Researcher: The target is a YfiR family protein from Sphaerotilaceae, with this sequence: MTMLLRRSVLLALALGCAAARAAGDDDGNVEYQVKAAFVCKFGNYIDWPPHALGNGGEPFRIGVLASIGVVEEFRRTAAASSVGGRPVDVKRLSRGESLDGLHVVFVSRGMSAHTADVIAASQGRPVLTVTELDPGGATGMINFVVIDDKVRFDVLLAPAVQSGLKISVRLLGVARRVEGRS

The starting minibinder is: MSFRDSLKFLYEVFMDNARRNPSASEEDRKFYRDIFELIYDLLKRNGFSEGFLEALRREFEEFMRRL

The predicted pose of the binder on its target:
Amino acid sequence: MTMLLRRSVLLALALGCAAARAAGDDDGNVEYQVKAAFVCKFGNYIDWPPHALGNGGEPFRIGVLASIGVVEEFRRTAAASSVGGRPVDVKRLSRGESLDGLHVVFVSRGMSAHTADVIAASQGRPVLTVTELDPGGATGMINFVVIDDKVRFDVLLAPAVQSGLKISVRLLGVARRVEGRS
Amino acid sequence: MSFRDSLKFLYEVFMDNARRNPSASEEDRKFYRDIFELIYDLLKRNGFSEGFLEALRREFEEFMRRL
């Protein structure tokens, strides 16, 4: 084995290791694969008030307040998704950005300090609020929880009704907990 | 627990719920399929074998047939 051949093998292994490290981020990514898959489906199991989705031809819009890695997972999932026959479009939100034109807003755990502002901005709008906060705080209408590496979600019916959104009993059947059922 | 267990758990919870209160309505059949395909795609993206995926689909299709 010549010195040049050994160096080429080491460079190939280093490049392979770098690629493997990028691919190895999938464990954290599995959690967000699950969450994104559900969020991209939720609109199909909500009765939206009249004209909330526009007159047709417009995409179903999901605002994501999260790191770019989380947003990229939502975009990847959305590319294979539809809501009522509409393509799903994902917009990365900045803090304090308007919710205009959005049907869903997702607030990631890393952006959870902004949850109250997002909830306040959603009032009077037919916008589904989705969070991933620990239990005990004010959450969105749907809140993901992770218990022993299992992704589940809870539903708060009162805020959904107040925004004119009727969440299907079918979706409620898959929820871990549903609050506000009378 | 591993992420694989997490994905398998999601399927088992879904199937347990579907089997507990089965419904043959068109809307419920569509819902069952939507959730199954969601979970199936997650498993496939995460490298579960074709043999495992085929077994899962057979189990689900049997459930749908018995509705």

All structures and outcomes here are computed predictions, not experimental measurements.

The first trial is F3L. Binder F3, in the first helix, lies against target D27 and V30. What does leucine do?

Modeller: The modelled interface deteriorates. Leucine keeps those neighbours, reaches target D149 and makes a backbone hydrogen bond to D27, while binder D34 gains a salt bridge to target K41. These contacts don't explain the loss, though leucine may fill the site less fully than a ring. The starting design remains the template, the best design so far and the basis for each trial.

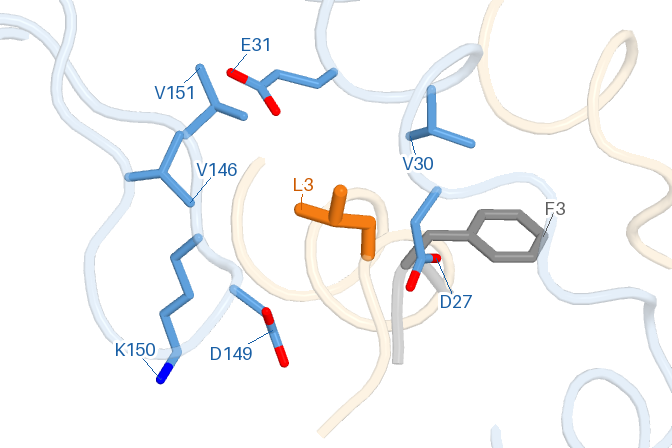
F3L, with the old side chain gray, the new one orange, and target residues including D27, V30 and D149 blue. Dashes in these pictures mark polar contacts in a single prediction; only those that persist from model to model count as bonds in the text.

Researcher: What about F3N+F31W? Besides replacing that same ring, it changes binder F31, which meets target Y45, R170, L171 and V174 from the second helix.

Modeller: That is a large predicted loss. The binder shifts, N3 touches only target V30, and W31 loses target L171. Asparagine may be too small and polar, or tryptophan too bulky, but the pair doesn't separate their effects.

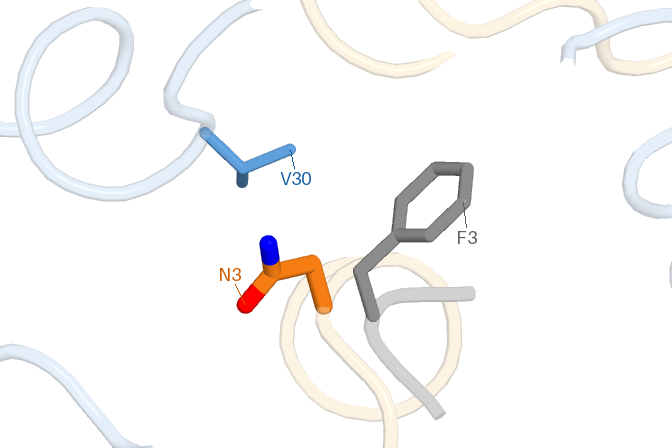
The F3N change beside target V30.

Researcher: Next is F3L+R45K. Binder F3 covers target D27 and V30, while binder R45 leans on target Q33 and forms a salt bridge with E73, close to the like charge of R76.

Modeller: The pair is predicted to diminish binding. L3 retains only target V30, and K45 just grazes target Q33 and E73. Lysine keeps the charge but loses the salt bridge, perhaps through its shorter reach. Since F3L is unfavourable alone, the cost of R45K is uncertain.

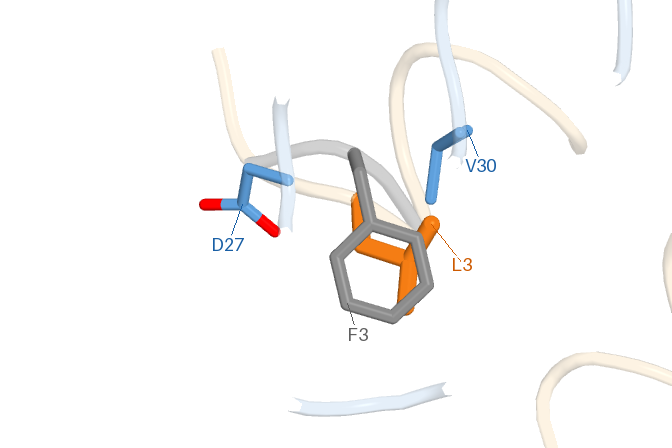
The F3L change with target D27 and V30.

Researcher: And R45Y, replacing the binder arginine that sits among target Q33, E73 and R76?

Modeller: The modelled interface deteriorates sharply. Tyrosine touches target Q33 and R76 but cannot form the salt bridge to E73. That attraction is probably worth more than any relief from having two positive charges close together.

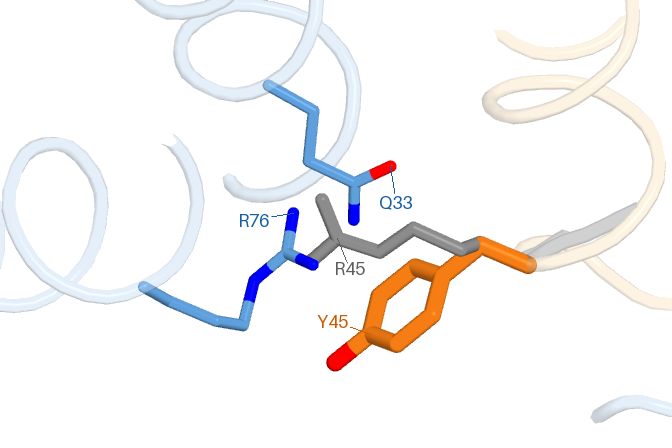
R45Y alongside target Q33 and R76.

Researcher: L56V is in the binder's third helix, where the leucine has no lasting contact with the target. How does it fare?

Modeller: It is predicted to destabilize the complex greatly. Valine makes no lasting contact either. Elsewhere, binder L38 loses target F38, although binder N17 gains a hydrogen bond to the backbone of target G173 and binder R45 meets target R76. The cause is presumably indirect: a shorter, beta-branched residue may disturb how the binder's helices fit together.

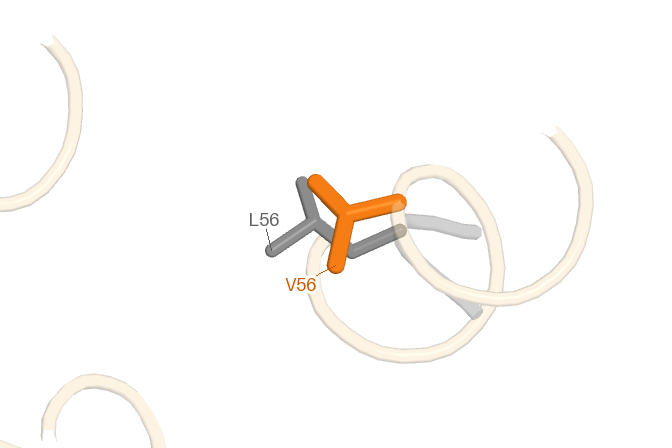
L56V, with no target residue near enough to be drawn.

Researcher: Binder F9, in the first helix, rests against target K150. What happens with F9H?

Modeller: Predicted binding is essentially unchanged, and the template stays. Histidine also rests against K150, suggesting that a smaller, more polar ring serves about as well beside this lysine.

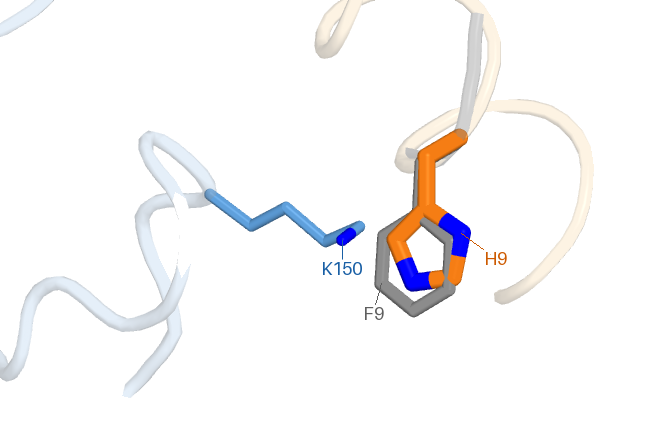
F9H next to target K150.

Researcher: F31Y adds a hydroxyl to the binder ring that touches target Y45, R170, L171 and V174. What follows?

Modeller: A large predicted loss. The binder moves, and its tyrosine keeps only target Y45 and R170. Binder S6 loses its hydrogen bond to the backbone of target D149, and binder D28 no longer nestles against R170. The nonpolar patch at target L171 and V174 probably accommodates a hydroxyl poorly, since burying one without a partner is costly.

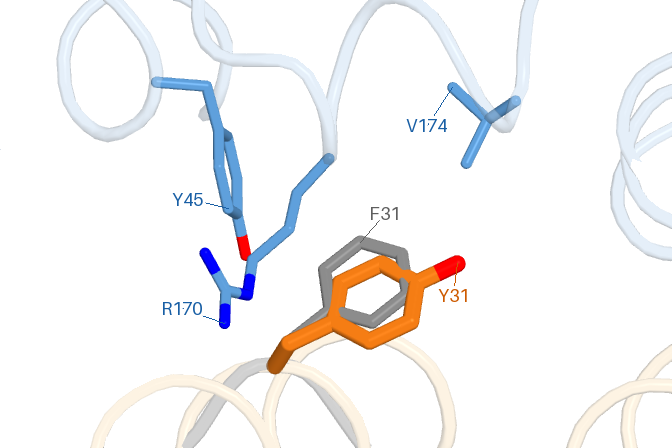
F31Y among target Y45, R170 and V174.

Researcher: In the second helix, binder L38 sits against target A37, F38 and K41. What does L38K do?

Modeller: It is predicted to diminish binding severely. The binder has no reliable placement, so new contacts can't be described. A likely reason is that the change puts a positive charge on a hydrophobic surface, right beside target K41.

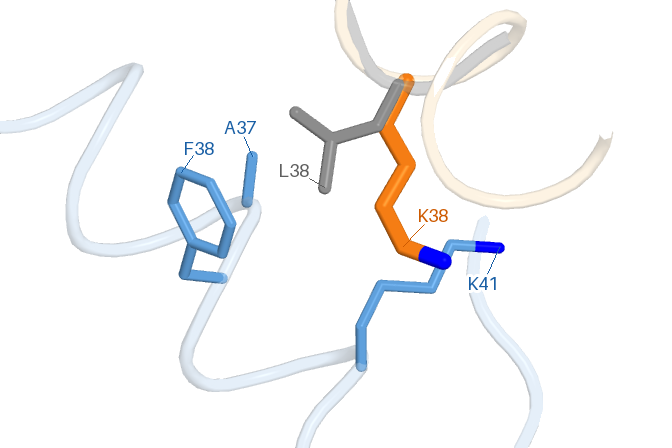
L38K overlaid on the template's pose, with target A37, F38 and K41.

Researcher: And L10M, where the binder's leucine touches target F38?

Modeller: The modelled interface deteriorates. Methionine keeps F38 and also reaches target V34, so lost contact isn't the explanation. Its more flexible chain may cost more to hold in place, or may match the surface less well.

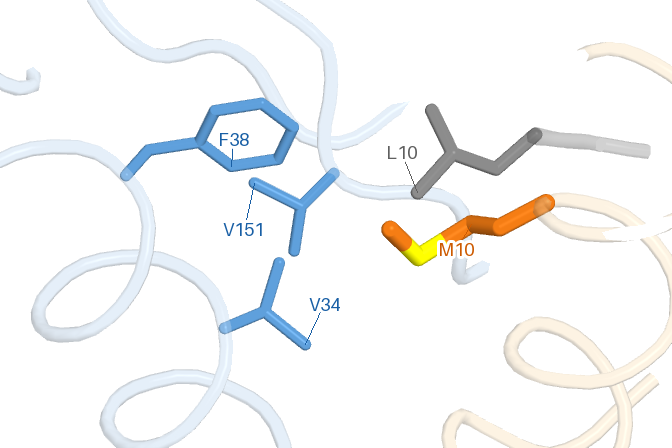
L10M with target V34, F38 and V151.

Researcher: Binder L42 lies across target Q33, V34 and A37. How does L42N turn out?

Modeller: It is predicted to destabilize the complex badly, and no trustworthy bound arrangement emerges. Asparagine is roughly leucine's shape but polar, so the site probably depends on hydrophobic cover for target V34 and A37.

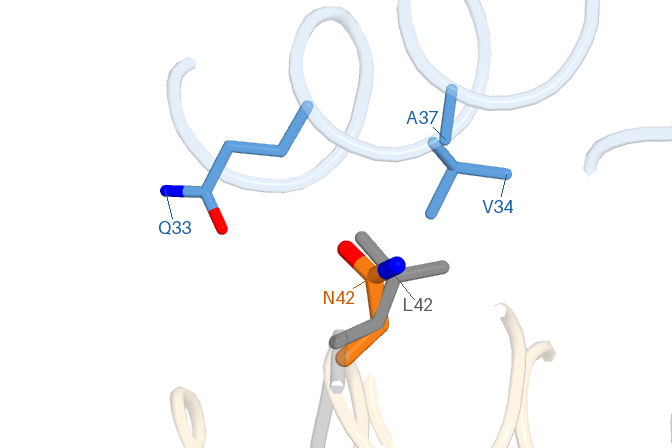
L42N near target Q33, V34 and A37.

Researcher: L42Q replaces the same leucine, against target Q33, V34 and A37, with a longer amide. What is the result?

Modeller: Again there is a large predicted loss. Glutamine touches Q33 and A37 but misses V34. Binder L7 picks up target V34 and binder N46 meets target V30, without making up the difference. Together, the two amides point to a need for a nonpolar side chain here.

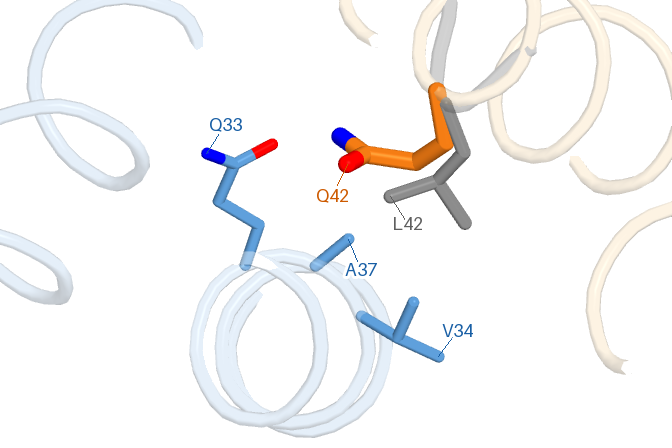
L42Q with target Q33, V34 and A37.

Researcher: F9Y adds a hydroxyl to the binder ring lying against target K150. How does that compare?

Modeller: The modelled interface improves, and F9Y joins the template. Tyrosine still lies against K150, and binder R45 now touches target R76. The contacts offer no clear explanation. Since histidine is also tolerated, the site may be partly exposed to water and suit a ring with a polar edge.

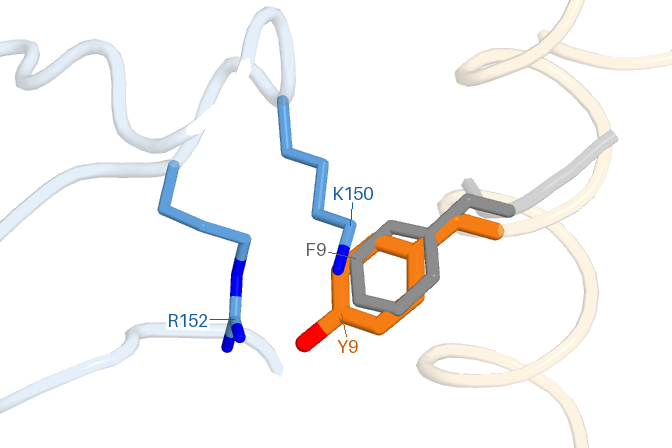
F9Y beside target K150 and R152.

Researcher: Now take S2T+L38M on that template. Binder S2, in a loop, only brushes target D27 and D149, while binder L38 contacts target A37, F38 and K41.

Modeller: The pair is predicted to boost binding, and both changes enter the template. T2 remains at the fringe, M38 keeps leucine's partners, and binder D34 gains contact and a salt bridge with target K41. Unlike lysine, methionine keeps position 38 hydrophobic, and its flexibility may let K41 settle toward D34. Neither change is tried alone, so neither can take the credit.

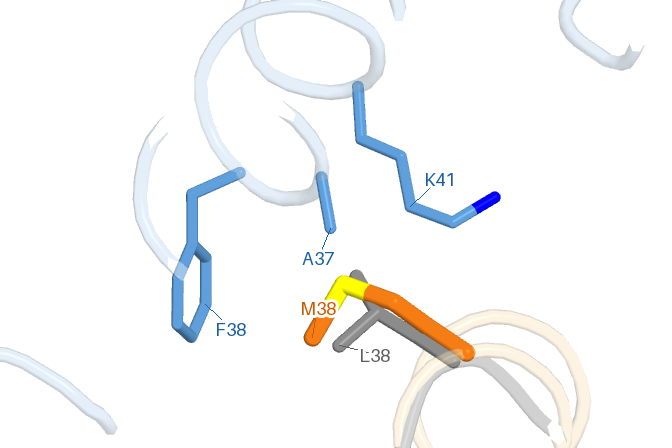
The L38M change against target A37, F38 and K41.

Researcher: What about Y9F+D34Q? Binder Y9 touches target K150, and binder D34 sits against target K41 and Y45, with a salt bridge to the first and a hydrogen bond to the second.

Modeller: The modelled interface deteriorates greatly. F9 still touches K150, but Q34 keeps only the hydrogen bond to Y45. Binder F31 loses target L171, while binder E27 gains a salt bridge to target R170. Removing the charge that pairs with K41 plausibly matters, but Y9F also undoes an earlier predicted gain, so the cost may be shared.

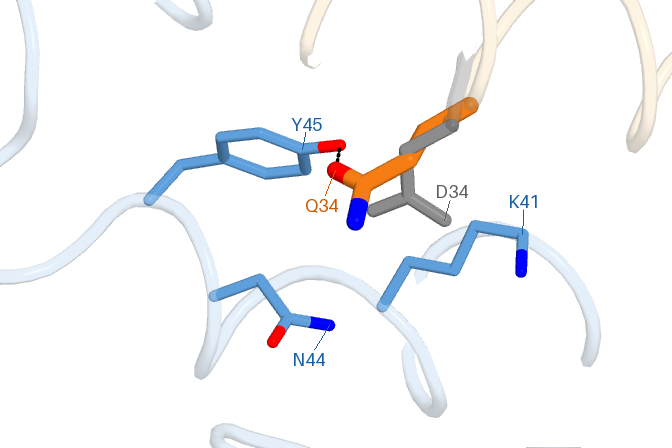
The D34Q change with target K41, N44 and Y45.

Researcher: L10V shortens the binder side chain that meets target F38. What is its effect?

Modeller: It is predicted to diminish binding. Valine still reaches F38, but binder S6 loses contact with target K150, and binder F31 with target L171. Valine suits helices less well than leucine and may alter how the binder sits. With methionine also unfavourable, shape seems to matter here beyond hydrophobicity.

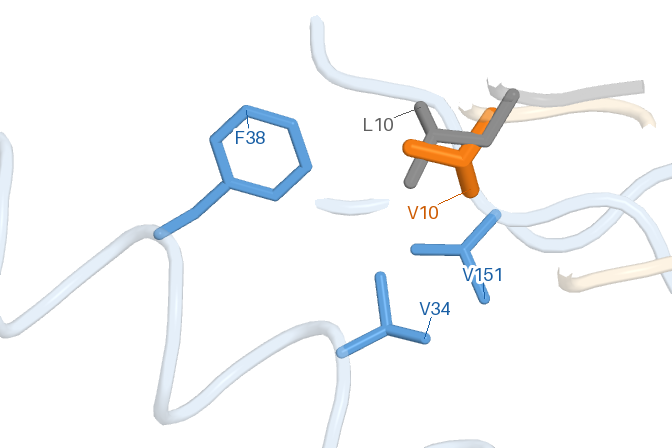
L10V near target V34, F38 and V151.

Researcher: Y9E swaps the binder ring beside target K150 for a negative charge. What happens?

Modeller: The result is a predicted loss. Glutamate touches K150 and forms a salt bridge with it, but the binder shifts. Its M1, L10 and N17 lose contact with target K150, F38 and G173, respectively. An exposed salt bridge may be worth less than a flat ring against the lysine's hydrocarbon stem, which phenylalanine, histidine and tyrosine can all supply.

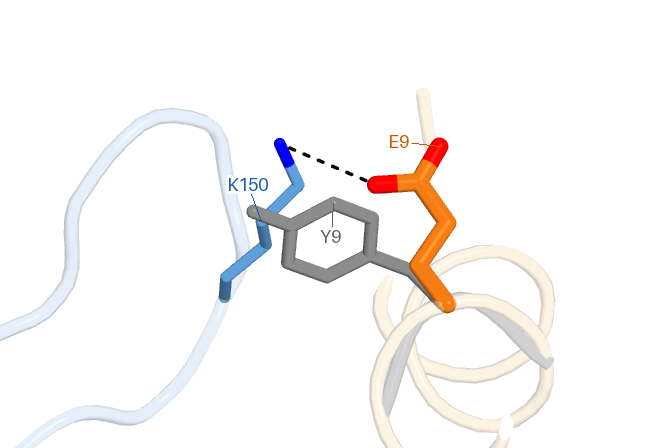
Y9E next to target K150.

Researcher: Which design is best overall?

Modeller: The template carrying S2T+F9Y+L38M, a predicted gain over the start with a confidently modelled interface. Its sequence is: MTFRDSLKYLYEVFMDNARRNPSASEEDRKFYRDIFEMIYDLLKRNGFSEGFLEALRREFEEFMRRL

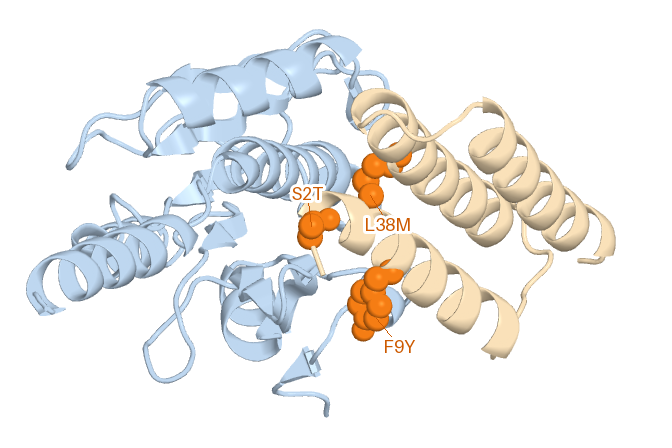
The final complex, with the target pale blue, the binder pale orange, and the side chains from S2T, F9Y and L38M as orange spheres.

Researcher: What does this target want from a binder?

Modeller: The predictions favour hydrophobic side chains of particular shapes along the binder's first two helices. Phenylalanine suits position 3, which in the final design touches target D27, V30, E31, V146, D149 and V151, and position 31, against target Y45, R170, L171 and V174. Leucine suits position 10, by target F38, and position 42, over target V34 and A37. Position 38 takes leucine or methionine, the latter favoured in combination with S2T. Position 9 prefers a ring against target K150, with tyrosine the best of those tried.

Around these, the favoured design keeps matched polar partners: binder D34 with target K41 and Y45, and binder R45 with target E73. It also pairs binder D28 with target R170, binder S6 with the backbone of target D149, and binder N46 with target Q33, though no trial changes those positions.

The predictions argue against a positive charge at binder position 38, amides at 42, larger or more polar rings at 31, and smaller side chains at 3. They also disfavour trading the ring at 9 for a salt bridge, giving up the existing bridges at 34 and 45, or shortening L56, which seems to matter without any lasting contact with the target.